# Mutating a nanobody against an EfeO-type cupredoxin-like protein

The target was an EfeO-type cupredoxin-like domain-containing protein from Ascidiaceihabitans, represented by this sequence: MLRKIACLAAVAGAFISTPTYAAEHNILVLPTAYFPQTSYVSAGDTLEFANSSLETITVTSVDGEWTTGPLGPEQSATIVVTAGMSRDFIHEGVTDENGDPAVTGIIEFGSAPLK

The starting binder was a 117-residue nanobody: QVQLQESGGGLVQAGGSLRLSCAASGSTFDFYFMGWYRQAPGKQRELVAVIGDEETEYADSVKGRFTISRDNAKNTVYLQMDSLRPEDTAVYYCNAFPSSSTSQYYWGQGTQVTVSS

The two are predicted to dock like this:
């Protein structure tokens, strides 16, 4: 009498065609943090860094491979994700009392962890 | 597109509390990053708090006194402001920052908070 919904045999048509998979990721540049701190990406994606502080902040990879250049308040810049790019980034020139980068962010290739 | 409407501002005595609301509409309320900013007379707009999926960040000046939260069923983001001080007097703006590519900040019109001593 009771019937479970057993008709979940949906046919996924993903093999028929694929739209572009390039995703765009937004990263807020805050005075003391990146929000989110970790962005999960694929090569060909873009990262948009948007400065949400009152100061000019430059986002740069730890090794200097890529940079947004200086971003004034409410300015943004886009970085294209490449497969071999440096994945750790910092507020340029902002260090803690030990001389280490005070504000860090991370790029991870792949999907965000499931809960 | 996202449309934002703030409410809940007003006049309050120092040490008091207010709760600001920001109703979002126009797109799904799976909102991206939303935040509260404030601008005091003669000063530039500054961050107060930001909320994402499970993350929050606060300006140092409000940590421990202000709490940002959201209610997806009501498409509303809140700022609970406790232990208010005269220096919290400002116009408070809600904003939204979408996770998609071409978006810019969406700003509300602001709500005035005045804290009397």
């Amino acid at each position: 009498m009771l019937r479970k919904i057993a008709c979940l045999a949906a046919v996924a048509g993903a093999f028929i065609s694929t739209p572009t998979y390039a995703a765009e990721h937004n990263i807020l540049v805050l005075p003391t943090a990146y929000f989110p701190q970790t962005s999960y990406v694929s090569a060909g994606d873009t990262l948009e860094f948007a400065n949400s502080s009152l100061e000019t902040i430059t986002v740069t990879s730890v090794d200097g491979e890529w940079t947004t250049g200086p971003l004034g308040p409410e300015q943004s810049a886009t970085i294209v994700v490449t497969a071999g790019m440096s994945r750790d980034f910092i507020h340029e020139g902002v260090t803690d009392e030990n001389g280490d980068p005070a504000v860090t962010g991370i790029i991870e290739f792949g999907s965000a962890p499931l809960k | 597109q996202v449309q934002l409407q703030e409410s809940g501002g007003g006049l309050v005595q120092a040490g008091g509390s207010l709760r600001l609301s920001c109703a979002a509409s126009g797109s799904t309320f799976d909102f991206y990053f939303m935040g509260w900013y404030r601008q005091a007379p003669g000063k530039q707009r500054e961050l107060v708090a930001v909320i994402g999926d499970e993350e929050t960040e606060y300006a140092d000046s409000v940590k421990g006194r202000f709490t940002i939260s959201r209610d997806n069923a009501k498409n509303t983001v809140y700022l609970q402001m406790d232990s208010l001080r005269p220096e919290d007097t400002a116009v408070y703006y809600c904003n939204a920052f979408p996770s998609s590519s071409t978006s810019q900040y969406y700003w509300g019109q602001g709500t005035q908070v005045t804290v009397s001593s």

The site lay mostly on the target's strands. With each chain numbered sequentially, binder F33 in CDR1 rested on target L28, F35 and P36, while V50, E55 and E57 in CDR2 gathered around F35. In CDR3, F97 met target N26 and A50, and Y105 met L28. Framework residues Y37, Q44 and L47 reached target S52, L54 and L30, respectively.

Every structure and outcome here came from computation, and none from experiment. Each candidate carried mutations in the binder and was compared with its parent, the best design so far, called the incumbent.

1. S100→K changed a CDR3 serine that had no stable contact with the target. The mutation was predicted to be neutral, and the starting design remained the incumbent. The lysine only grazed target E24, so an opposite charge nearby was apparently not enough to form a useful pair.

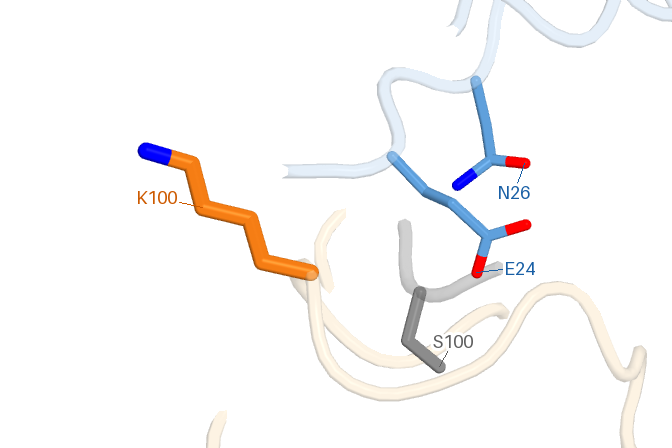
S100→K near target E24 and N26, with the old side chain in gray, the new one in orange and target residues in blue. Each close-up shows one of several predicted models, with close polar atoms joined by dashes; the description keeps to bonds found in a majority of the models.

2. S101→R altered the next serine, which also lacked a steady partner. The score was essentially unchanged, and the mutation was dropped. Arginine brushed target E24. Elsewhere, binder E57 reached target A33, and binder Y105 met S52 and hydrogen-bonded to the A50 backbone, all without evident benefit.

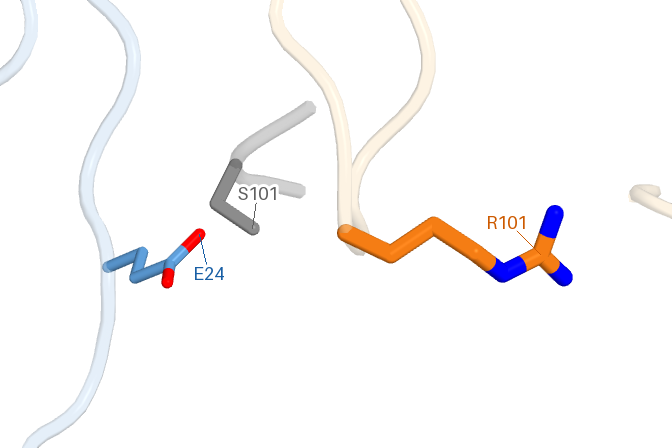
S101→R near target E24, with the old binder overlaid on the new pose.

3. S101→N put an amide at the same unengaged position. It was predicted to be tolerated but offered no gain, so the incumbent stood. Asparagine hardly reached target E24, and binder E57 again met target A33. Position 101 probably lay too near the rim to matter much.

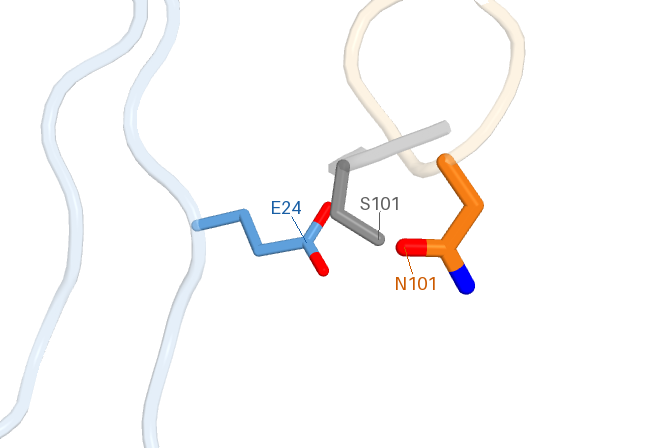
S101→N beside target E24.

4. Y105→F removed the hydroxyl from a CDR3 ring that lay against target L28. This candidate was far superior by the score and became the incumbent. Phenylalanine nestled among target L28, A50, N51, S52 and E74. Binder W107 gained a hydrogen bond to E74, binder R45 met L54, binder F97 traded N26 for E48, and binder E57 left L30. A wholly nonpolar ring could plausibly settle here without the cost of stripping water from a hydroxyl.

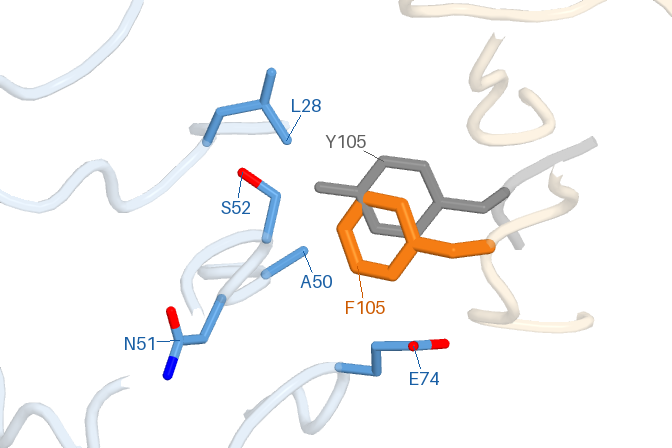
Y105→F among target L28, A50, N51, S52 and E74.

5. E57→L replaced a CDR2 glutamate that leaned on target F35. The predicted effect was positive, and the mutation was carried forward. Leucine kept the same partner, while binder F33 picked up contact with target P36. A hydrocarbon side chain likely suited the aromatic F35 better than a carboxylate did.

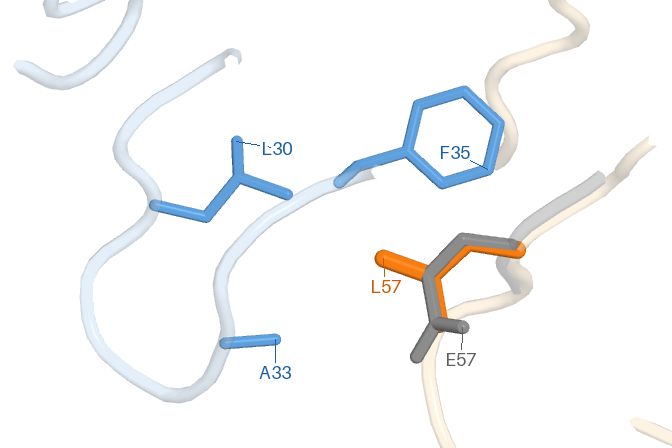
E57→L with target L30, A33 and F35.

6. F33→Y added a hydroxyl to the CDR1 ring that covered target N26, I27, L28, F35 and P36. The candidate scored about level with the incumbent and was set aside. Tyrosine held on to L28, F35 and P36 and hydrogen-bonded to the N26 backbone. That bond may simply have offset the packing it gave up.

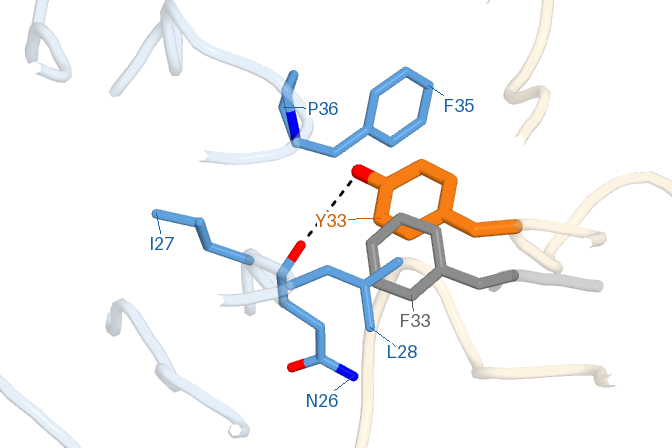
F33→Y against target N26, I27, L28, F35 and P36.

7. G52→N/E55→D changed a CDR2 glycine that skimmed target F35 and a glutamate that rested on it. The result was expected to be a stronger binder and took over as incumbent. Both new side chains pressed against F35, although binder F33 lost target P36. A closer fit around F35 may have been responsible, but neither mutation was tested alone.

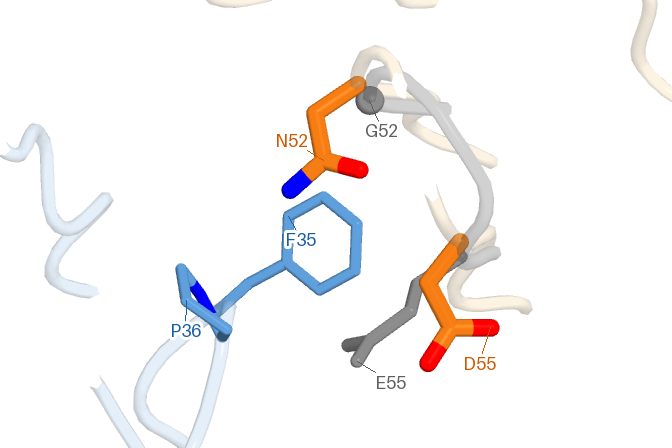
G52→N/E55→D beside target F35 and P36.

8. F105→Y restored the hydroxyl to the ring seated among target L28, A50, N51, S52 and E74. The reversal was predicted to be strongly deleterious and was rejected. Tyrosine retained most of the packing and even hydrogen-bonded to the backbones of A50 and N51, but binder Y37 no longer lay against target S52. The new bonds perhaps failed to repay the cost of burying a polar group, a reminder that added hydrogen bonds need not improve a design.

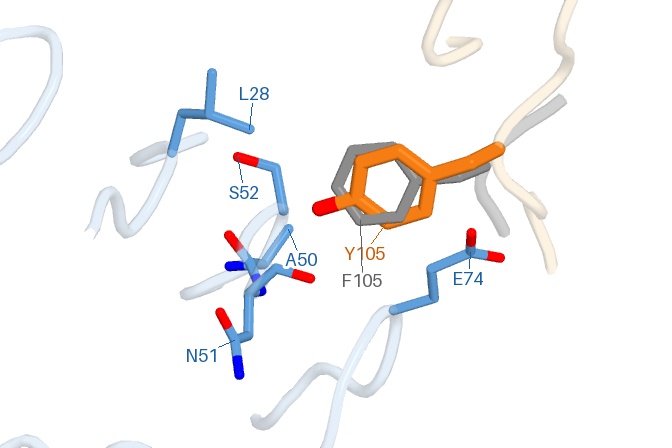
F105→Y among target L28, A50, N51, S52 and E74.

9. F33→M/F105→N replaced two rings, the first on target N26, I27, L28 and F35, the second on L28, A50, N51, S52 and E74. By the score the pair was far inferior, and it was discarded. The binder shifted on the target, with methionine keeping L28 and F35 and asparagine only grazing E74. Binder Y37, V50 and F97 lost their packing against target S52, L28 and E48, respectively. Losing the ring at 105 was a plausible cause, though this candidate could not separate the two mutations.

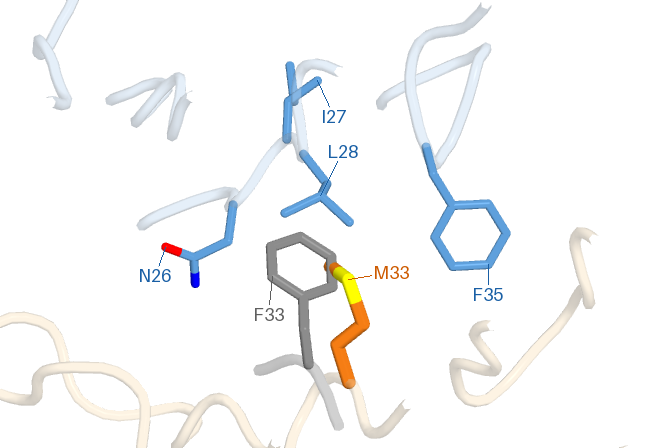
F33→M with target N26, I27, L28 and F35.

10. N52→S/T56→V altered a CDR2 asparagine lying on target F35 and a threonine at the fringe of that ring. Together they were predicted to be neutral, and neither was kept. Serine still met F35 and valine stayed marginal, suggesting that another small polar residue could serve at 52.

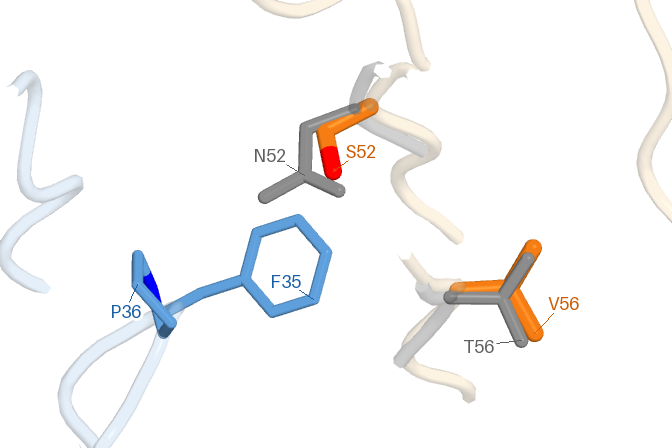
N52→S/T56→V near target F35 and P36.

11. S99→G removed a CDR3 side chain with no lasting target contact. Predicted to be advantageous, the mutation joined the incumbent. Glycine itself only skirted target E24, N26 and E48, but its neighbor S100 now hydrogen-bonded to E24 through both side chain and backbone, and to E48 through its backbone. Glycine's conformational freedom probably let the loop turn toward these carboxylates.

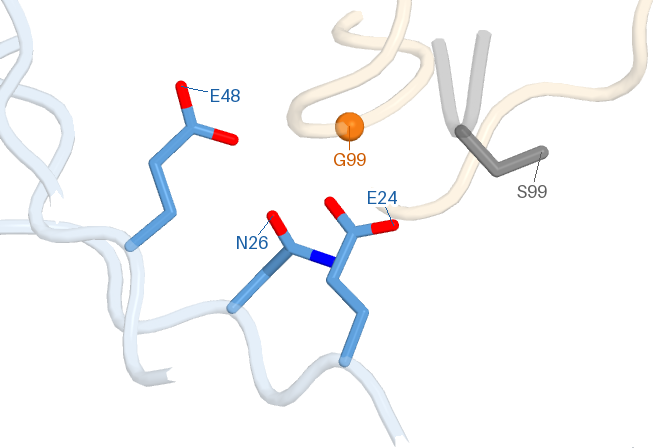
S99→G near target E24, N26 and E48.

12. F33→Q put a polar side chain in place of the ring spanning target N26, I27, L28 and F35. The predicted effect was negligible, and phenylalanine stayed. Glutamine retained only L28, so the contacts did not explain why the change cost so little.

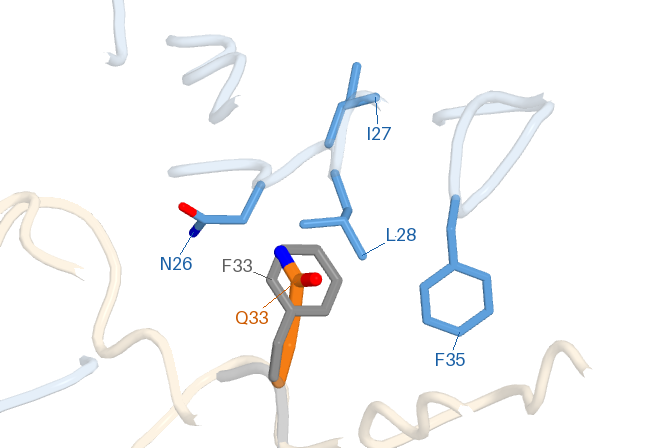
F33→Q with target N26, I27, L28 and F35.

13. F105→S shrank the residue that contacted target L28, A50, N51, S52 and E74. This candidate was expected to be a much weaker binder and went no further. Serine hydrogen-bonded to E74, binder R45 formed a salt bridge with that same glutamate, and the backbone of binder S100 switched from target E48 to N26. Binder Y37 and F97 lost packing against target S52 and E48, respectively. The new polar links apparently could not replace a well-seated ring.

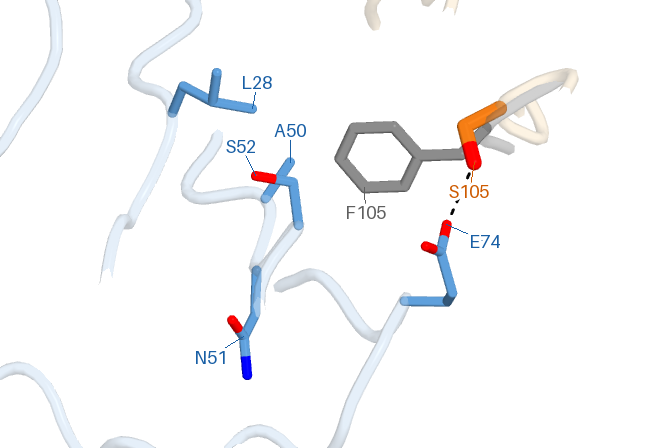
F105→S among target L28, A50, N51, S52 and E74.

14. S100→F replaced the serine that hydrogen-bonded to target E24 and E48. It was predicted to be tolerated, without displacing the incumbent. Phenylalanine spread over target E24, H25, N26, T46 and E48, keeping the backbone bond to E48 but losing the bonds to E24. Packing and hydrogen bonding seemed to trade about evenly.

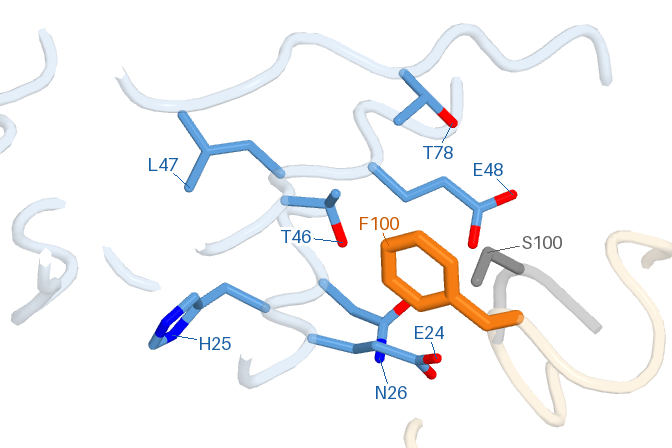
S100→F with target E24, H25, N26, T46, L47, E48 and T78.

15. S101→I/F105→T changed a serine with no steady partner and the ring on target L28, A50, N51, S52 and E74. The predicted effect was negative, and the incumbent held. Isoleucine found no stable contact, threonine scarcely reached E74, and binder Y37 again lost its packing against target S52. The earlier single mutations pointed to position 105 as the likelier cause, though it was not isolated here.

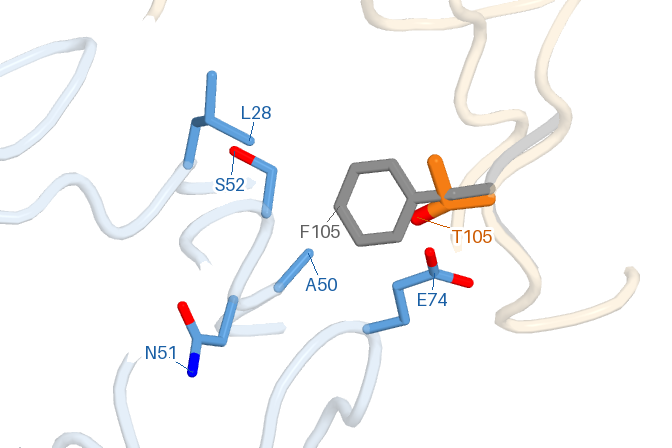
F105→T among target L28, A50, N51, S52 and E74.

16. Y32→N/I51→T replaced a CDR1 tyrosine resting on target N26 and a CDR2 isoleucine in faint contact with F35. The score hardly moved, so the pair was left behind. Asparagine still met N26 and threonine remained peripheral to F35, suggesting that the interface depended little on the larger side chains.

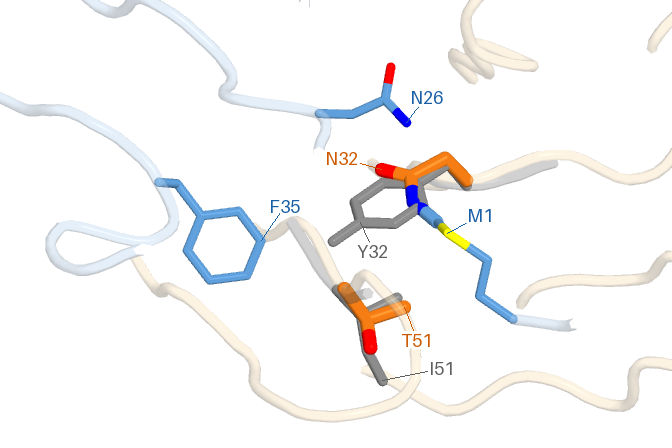
Y32→N/I51→T with target M1, N26 and F35.

17. V50→T introduced a hydroxyl into a CDR2 residue that touched target L28 and F35. The mutation was predicted to be neutral and was not adopted. Threonine preserved both contacts, probably because its branched shape resembles that of valine.

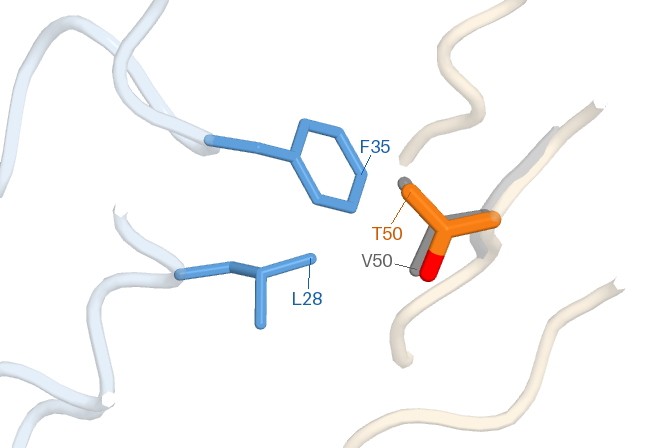
V50→T against target L28 and F35.

The best design overall was candidate 11, which carried G52→N/E55→D/E57→L/S99→G/Y105→F. It was far superior to the start by the score, and its interface was predicted with confidence.

Its sequence was: QVQLQESGGGLVQAGGSLRLSCAASGSTFDFYFMGWYRQAPGKQRELVAVINDEDTLYADSVKGRFTISRDNAKNTVYLQMDSLRPEDTAVYYCNAFPGSSTSQFYWGQGTQVTVSS

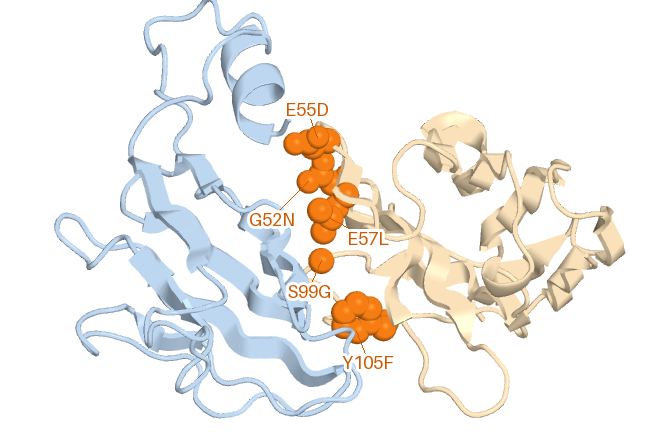
The final complex, with the target in pale blue, the binder in pale orange and side chains that differ from the start as orange spheres.

Against this target, the predictions favored above all a phenylalanine at binder position 105, seated among target L28, A50, N51, S52 and E74. Framework residues Y37, R45 and W107 added hydrogen bonds at that patch, though they were never varied. Around target F35, the predictions preferred leucine to glutamate at 57, along with short polar side chains at 52 and 55, taken as a pair. In CDR3 they favored glycine at 99, which appeared to bring residue 100 to target E24 and E48.

Positions 33, 50, 100 and 101 accepted the single mutations tried, but gained nothing from them, even when a positive charge was placed near target E24. The change to avoid was a polar or small residue at 105: every candidate that gave up the phenylalanine was predicted to bind more weakly, even when it made new hydrogen bonds.